A nanobody interface with a Methylobacterium DUF4160 protein

The target, a DUF4160 domain-containing protein from Methylobacterium, or possibly one domain of it: MCPGGDPRVPTIQRFDGFKACLYADDETSPHVQVLSAEWEAKIRLDDLTVMVGEIDRRALEVFRRWASEPGTARMLRERWSALNERG

The starting binder, a nanobody (VHH): QVQLQESGGGLVQPGGSLRLSCAASGDVSSIRIMGWYRQSPGKQRELVATILRSGEALHVYSVKGRFTISRENAKNAWYLQMNSLKPEDTGVYYCHALTRRGEESWGQGTQVTVSS

Structure prediction before any mutation:
């Protein structure tokens, strides 16, 4: 379940054993939430480092490869901007 | 303030094709990001494809090469062409709009069933 258990926070990408979500929150740094049954973390979009939480090393590698694709990087930033920046 | 209506779902055999349509009304000029999501039984809703106002599109790995999102500016509509359908594509497909003010709108969903 994406954070908060809110069904309106959908998965933006599913991986083997974990998933990524992007939602509005009070953090000033653009980020994506990643989670599995056993861990969760917030990953900073600017440099793909772990801001908060824990993530398995293999999952972090998979996530970084995906998030580094130019189209993915642009989509994530556009989505963050729309959700968290005023109009 | 944006209303969305999907159409085009149905029952299809593996390897078949469907084309989903989403029509937007209301404050359509505020829409910044358009997309398609799907929800399989027992799972959370997940992104399938998204397209920016610029026309740049992104498709998730599981559908790359098989599905194509597109938009038609004059009709305030976007589409999902689904080719080479597989049973794991079965689910309810939702169109989605995200406005420049951060407001999200969802359609009611259209069922896609891929089975022998």
């Amino acid at each position: 379940m994406c954070p908060g258990g809110d069904p309106r926070v959908p998965t933006i990408q599913r991986f083997d054993g974990f998933k990524a979500c992007l939602y509005a929150d009070d953090e000033t740094s653009p980020h994506v939430q990643v989670l599995s049954a056993e861990w969760e973390a917030k990953i900073r979009l600017d440099d793909l480092t772990v801001m908060v939480g824990e993530i398995d090393r293999r999952a972090l590698e998979v996530f970084r490869r995906w998030a580094s694709e130019p189209g993915t990087a642009r989509m994530l930033r556009e989505r963050w901007s729309a959700l968290n920046e005023r109009g | 303030q944006v209303q969305l209506q999907e159409s085009g779902g149905g029952l299809v055999q593996p390897g078949g094709s469907l084309r989903l349509s989403c029509a937007a009304s209301g404050d359509v000029s505020s829409i910044r990001i358009m997309g398609w999501y799907r929800q399989s039984p027992g799972k959370q809703r997940e992104l399938v494809a998204t397209i920016l106002r610029s026309g740049e599109a992104l498709h998730v790995y599981s559908v790359k090469g098989r599905f194509t999102i597109s938009r038609e500016n004059a009709k305030n509509a976007w589409y999902l062409q689904m080719n080479s359908l597989k049973p794991e594509d079965t689910g309810v497909y939702y169109c989605h709009a995200l406005t420049r003010r951060g407001e999200e709108s969802w359609g009611q969903g259209t069922q896609v069933t891929v089975s022998s």

Residues are numbered sequentially along each chain, not by an antibody scheme. The site has two main parts. One is a target strand running from T11 to R14, where binder framework residues R45 and L47 form backbone hydrogen bonds with T11 and binder E46 forms a salt bridge with R14. The other is a helical stretch from target G71 to N84, which meets all three of the binder's complementarity-determining loops. CDR2 lies against target T72, R74, M75 and E78, CDR1 against E78, R79 and S81, and CDR3 against A82 and L83.

All structures and binding outcomes described here are computational predictions, computed by a model rather than measured. Each step mutates the baseline, the best design so far, and is judged against it.

Step 1. E104->D, in CDR3, scores far below the starting design. The glutamate only grazes target R8 and L83, yet with a side chain one methylene shorter and of the same charge, the binder can no longer be placed reliably. Such light contacts do not explain so large a loss.

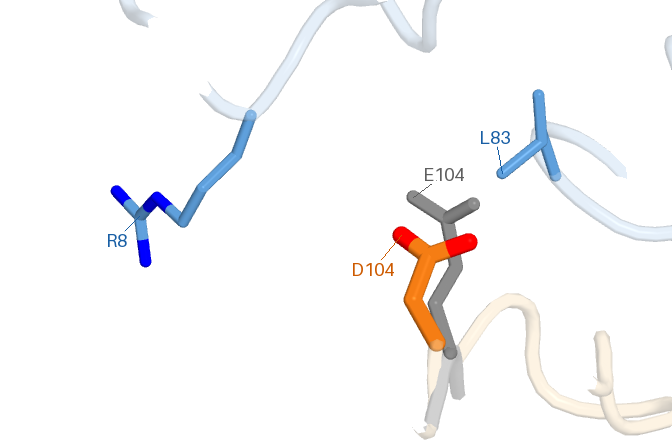
E104->D laid onto the baseline pose near target R8 and L83, with the old side chain gray, the new one orange and target residues blue. Throughout, dashed lines are the polar contacts of just the one model drawn; the text counts only contacts that most of the models share.

Step 2. E104->I is predicted to be strongly deleterious. A branched hydrocarbon replaces the acid near target R8 and L83, and again no dependable complex emerges. Since keeping the charge and removing it both fare badly, the position may need glutamate's combination of reach and polarity. E104 stays.

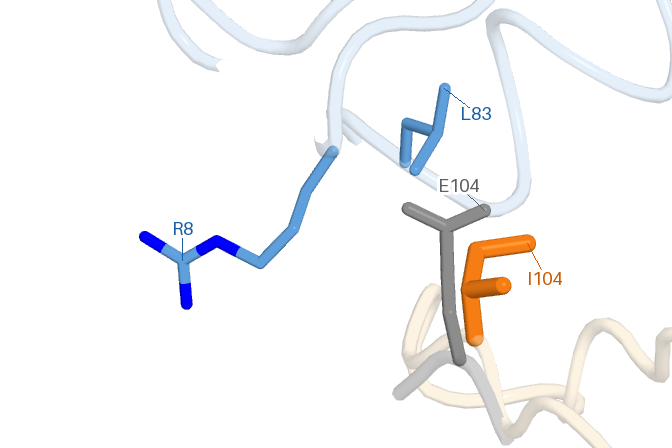
E104->I laid onto the baseline pose beside target R8 and L83.

Step 3. I33->N/G102->S, in CDR1 and CDR3, underperforms in silico and is set aside. In the baseline, binder I33 rests against target E78 and R79, while binder G102 shares a backbone hydrogen bond with target A82. The variant's placement is uncertain. Asparagine offers less nonpolar surface and serine restricts the backbone more than glycine, so either could be responsible.

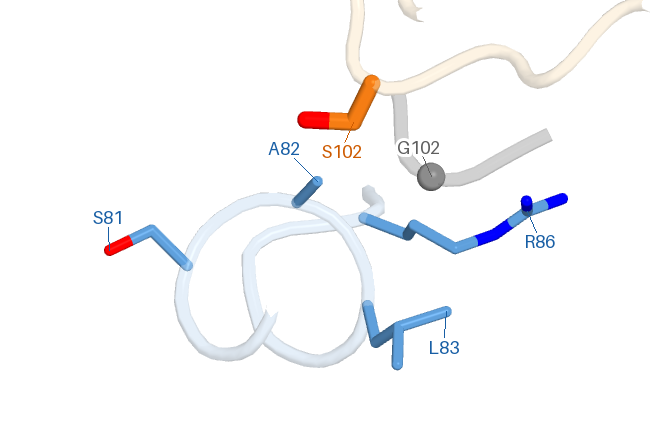
G102->S with target S81, A82, L83 and R86.

Step 4. E56->Y, in CDR2, is expected to hurt badly. Binder E56 lies against target R74 and forms a salt bridge with it, whereas the tyrosine variant finds no convincing pose. An aromatic ring can stack on arginine but cannot balance its charge, which suggests that the ion pair is what matters here. The glutamate is kept.

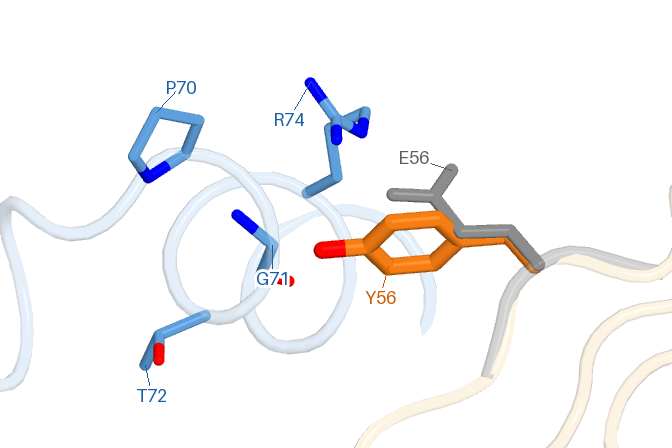
E56->Y laid onto the baseline pose near target P70, G71, T72 and R74.

Step 5. I33->R/T50->D, in CDR1 and CDR2, is predicted to be neutral. The binder adopts a different pose, in which R33 touches target M75 and pairs with E78, but also comes close to the like charge of R79. Binder D50 forms a salt bridge with that arginine, which the threonine only brushes. The new attractions may be offset by repulsion and the cost of stripping water from charged groups. The starting design remains the baseline.

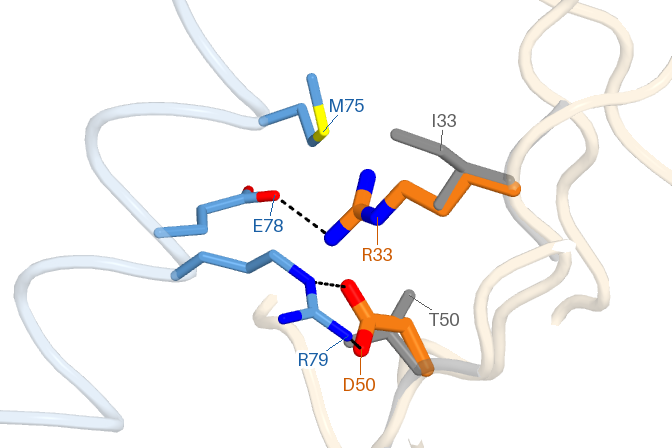
I33->R/T50->D with target M75, E78 and R79, the old binder laid onto the new pose.

Step 6. L98->I/G102->D, both in CDR3, scores far below the baseline and is dropped. Binder L98 covers target A82 and L83, a small nonpolar patch that binder G102 also engages through its backbone. The variant has no trustworthy pose. Altered branching or a charge beside this patch could be at fault, and the two cannot be separated.

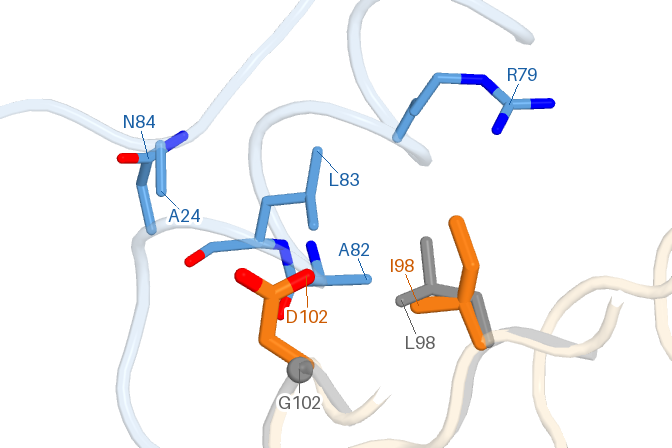
L98->I/G102->D laid onto the baseline pose near target A24, R79, A82, L83 and N84.

Step 7. L58->Y, in CDR2, outperforms the baseline in silico. Tyrosine keeps the leucine's packing against target T72 and M75 and adds hydrogen bonds to target Q13 and W66. The ring appears to serve the nonpolar surface while the hydroxyl reaches polar partners that a leucine side chain cannot use. The Y58 design becomes the baseline.

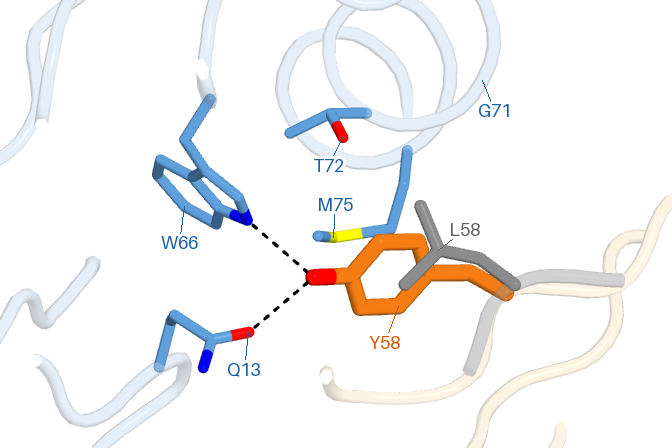
L58->Y among target Q13, W66, G71, T72 and M75.

Step 8. Y58->G is predicted to be highly deleterious. Removing the side chain takes away the group that bonds to target Q13 and W66 and covers T72 and M75, and the complex is no longer well defined. Glycine supplies neither leucine's packing nor tyrosine's added bonds, so this space probably needs filling. Y58 is retained.

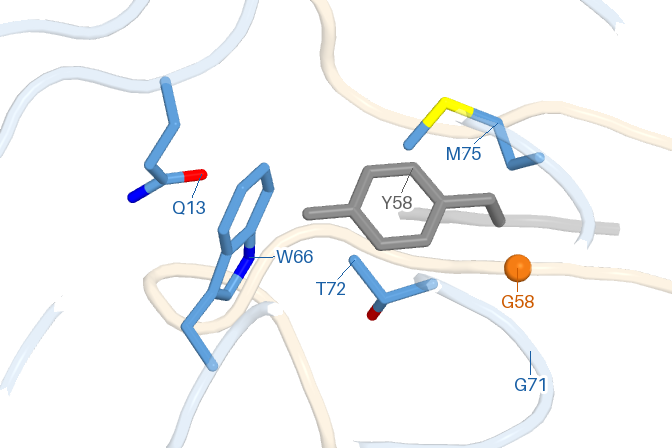
Y58->G among target Q13, W66, G71, T72 and M75.

Step 9. L98->H/R100->K, in CDR3, underperforms by a wide margin in silico and is discarded. Binder R100 only skims target A82, R86 and G87, whereas L98 sits directly on A82 and L83. A polar imidazole on that patch is a plausible culprit, but with two mutations and no reliable pose, the lysine cannot be cleared.

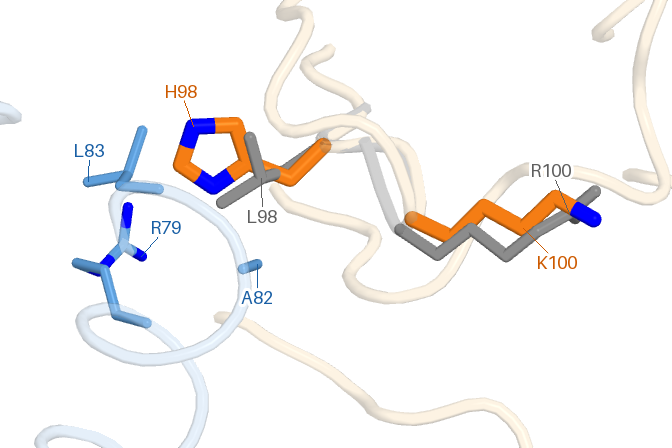
L98->H/R100->K laid onto the baseline pose near target R79, A82 and L83.

Step 10. R53->S/L98->P, in CDR2 and CDR3, scores above the baseline and replaces it. Binder R53 has no lasting target contact, but S53 makes two hydrogen bonds to target E78, one through its backbone. P98 keeps the packing on target A82 and L83 and may stiffen the loop. Elsewhere, binder L47 and L52 close onto target M75, and L52 onto R74 as well. The binder gives up the R32 salt bridge to target E78, the Y58 bond to Q13 and the G102 bond to A82. The net gain belongs to the pair of mutations.

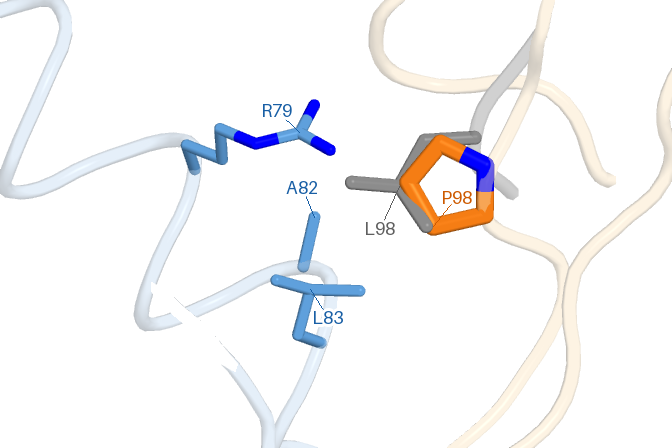
L98->P beside target R79, A82 and L83.

Step 11. I33->F scores about level with the baseline. The ring retains contact with target E78 and R79 and extends to A82, while binder P98 loses its hold on A82 and L83. Other contacts shift too, with binder Y58 bonding to target T72 and binder Y61 engaging target Q13. The larger residue seems to redistribute contact without net benefit, so I33 stays.

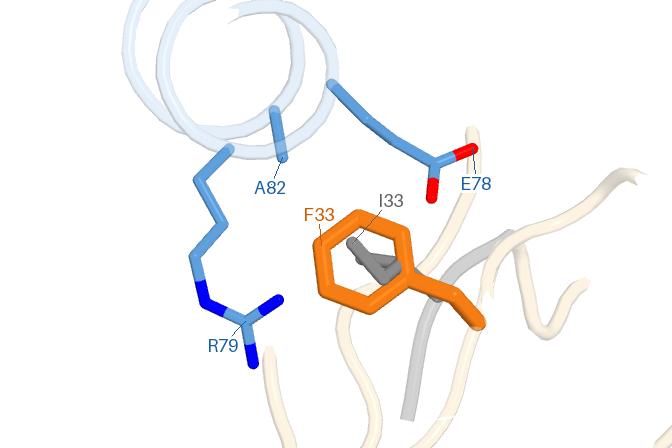
I33->F against target E78, R79 and A82.

Step 12. E56->K/Y58->D is expected to hurt severely and is not adopted. Lysine puts a positive charge where the baseline has a salt bridge to target R74. Aspartate removes the ring that covers target G71, T72 and M75 and the hydroxyl that bonds to W66. No credible pose results, in keeping with the sensitivity of each position when mutated alone.

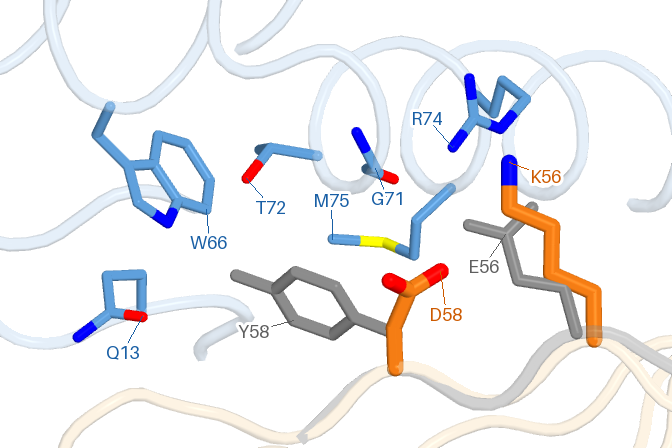
E56->K/Y58->D laid onto the baseline pose near target W66, T72, R74 and M75.

Step 13. P98->N/R100->P scores below the baseline, which stands. Binder N98 touches target A82 but not L83, and P100 scarcely reaches target E85, R86 and G87. The backbone bond of binder G102 moves from target L83 to A82, and binder Q44 gains contact with target C2. Poorer coverage of L83 may explain the decline, although relocating a proline could also reshape CDR3.

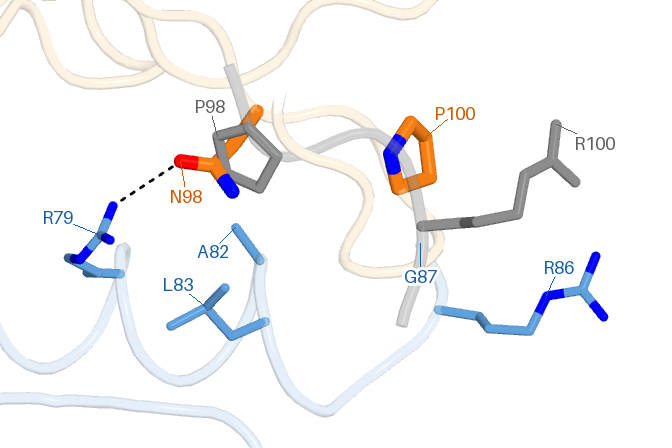
P98->N/R100->P with target R79, A82, L83, R86 and G87.

Step 14. I33->W/S53->A is predicted to be very deleterious and is left behind. Both positions face target E78, and the variant cannot be placed with confidence. Alanine lacks the hydroxyl with which serine bonds to that glutamate, and tryptophan may be too bulky against target E78 and R79. Phenylalanine is tolerated at position 33, however, so crowding is only a possibility.

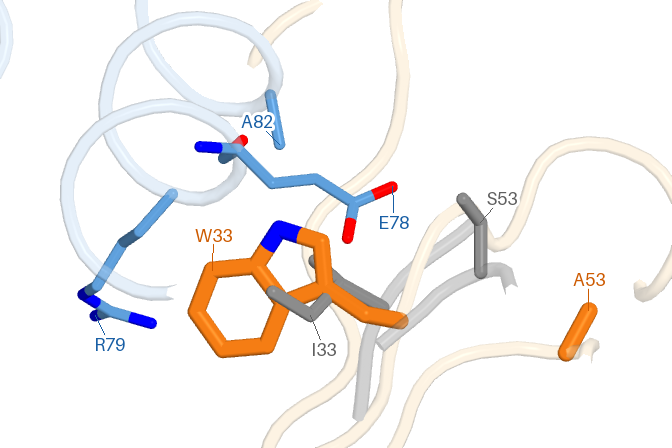
I33->W/S53->A laid onto the baseline pose near target E78, R79 and A82.

Step 15. P98->M underperforms in silico. Methionine touches target A82 and L83 just as proline does, so the local contacts do not explain the result. Farther off, binder R32 regains its salt bridge to target E78 and Y58 its bond to Q13, while binder L47 and L52 lose target M75. Proline, which is kept, may act through the way the whole binder is seated.

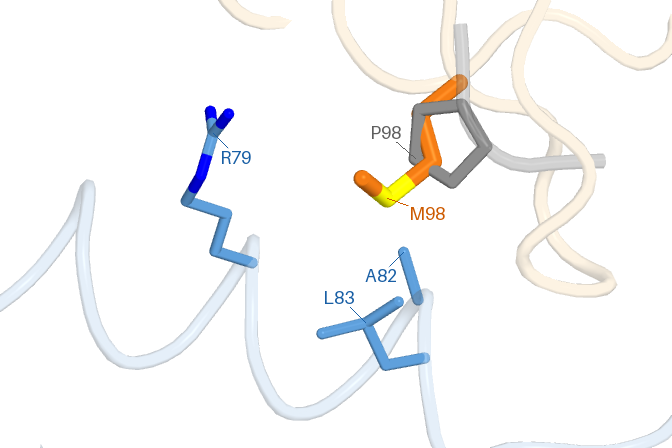
P98->M beside target R79, A82 and L83.

Step 16. S30->N/R100->Y, in CDR1 and CDR3, is predicted to be beneficial. Position 30 has no persistent target contact before or after. Binder R100 has none either, but Y100 lies along target N84, E85 and R86 and shares a backbone hydrogen bond with A82. Binder R32 gains bonds and packing at target S81, while a few contacts lapse, including that of P98 with A82. The tyrosine is the likelier contributor, though it is not tested alone. Both mutations enter the baseline.

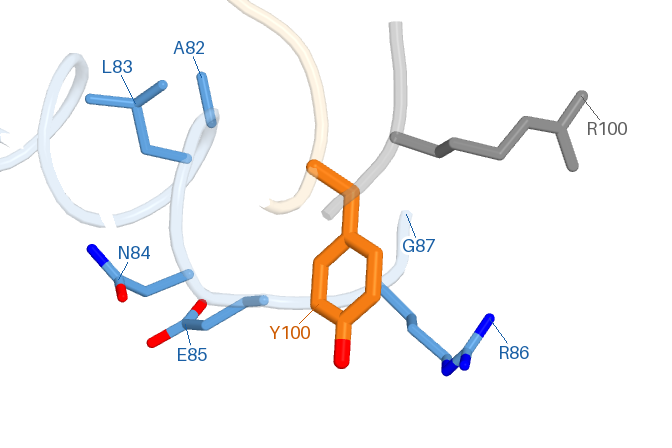
R100->Y alongside target A82 through G87.

Step 17. R32->Q/R101->Y, in CDR1 and CDR3, scores far below the new baseline. Binder R32 rests on target S81 and bonds to both its side chain and its backbone. Binder R101 forms a salt bridge with target D26 and a backbone bond with L83. The variant yields no well-defined complex, perhaps because tyrosine cannot replace the ion pair or because glutamine has less reach. Both arginines stay.

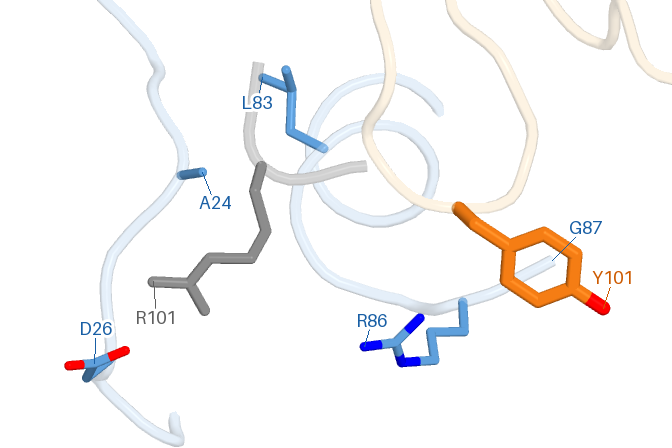
R101->Y laid onto the baseline pose near target A24, D26, L83, R86 and G87.

Step 18. P98->M, now in the design carrying N30 and Y100, is expected to hurt. Methionine touches both target A82 and L83, where proline touches only L83. However, binder L52 loses target R74 and M75, and binder R32 trades its bond to the S81 backbone for a salt bridge with E78. The same outcome in two backgrounds suggests that proline's effect on loop shape outweighs extra local contact, and P98 remains.

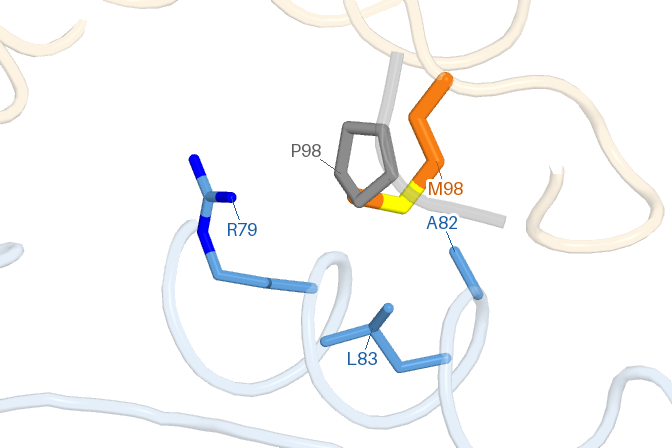
P98->M with target R79, A82 and L83.

Step 19. S53->R/T99->D, in CDR2 and CDR3, underperforms the baseline in silico. Restoring arginine removes both hydrogen bonds from position 53 to target E78, and binder I33 also loses its contact with that residue. Position 99 stays at the fringe of target A82 and L83 with either side chain. Loss of the serine is the more probable cause, although the added charge may contribute. Neither mutation is kept.

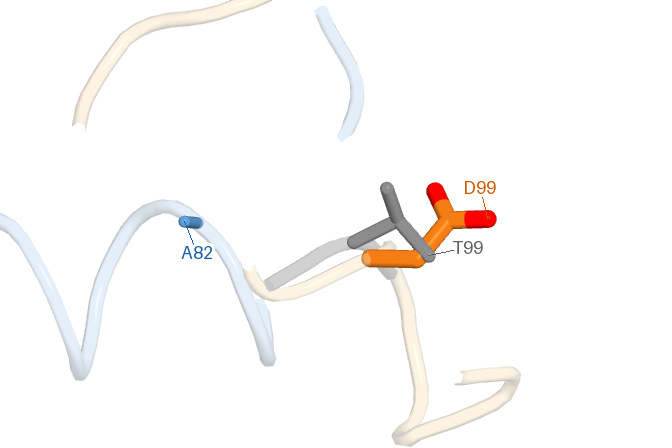
T99->D near target A82.

The best design overall is the one from step 16, which carries S30->N/R53->S/L58->Y/L98->P/R100->Y. It scores far above the starting design, and its interface is predicted with confidence.

Its sequence: QVQLQESGGGLVQPGGSLRLSCAASGDVSNIRIMGWYRQSPGKQRELVATILSSGEAYHVYSVKGRFTISRENAKNAWYLQMNSLKPEDTGVYYCHAPTYRGEESWGQGTQVTVSS

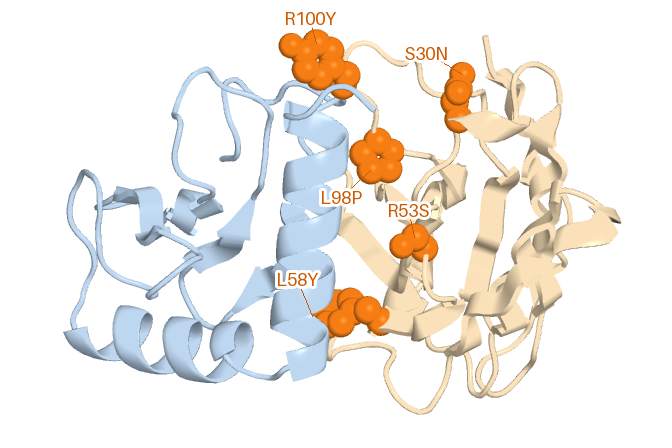
The whole final complex, with the target pale blue, the binder pale orange and the side chains that differ from the start as orange spheres.

The predictions favor a binder that holds both the target's strand and its helical face. In the framework, R45 and L47 pair with the backbone of target T11, E46 with R14, and Y37 with R79. These contacts appear in both the starting and final designs, though no step tests them.

In CDR2, the predictions favor an acid at position 56 opposite target R74 and a tyrosine at 58, able to cover T72 and M75 while bonding to W66. Single mutations support both choices. A small hydrogen-bond donor at 53, facing target E78, also appears favorable, on the evidence of paired mutations. In CDR3, proline is preferred to methionine at 98 beside target L83, and glutamate to aspartate or isoleucine at 104, for reasons the contacts do not reveal. Paired mutations further point to tyrosine at 100 along target N84 to R86, and to arginines at binder positions 32 and 101 for target S81 and D26. Position 33 accepts either isoleucine or phenylalanine.

The computed outcomes argue against removing the charge at 56, emptying position 58 or altering E104, and more tentatively against polar residues at 98 or replacing G102. They also give no reason to pursue contacts for their own sake, since variants that add salt bridges or local packing can score level with the baseline or below it.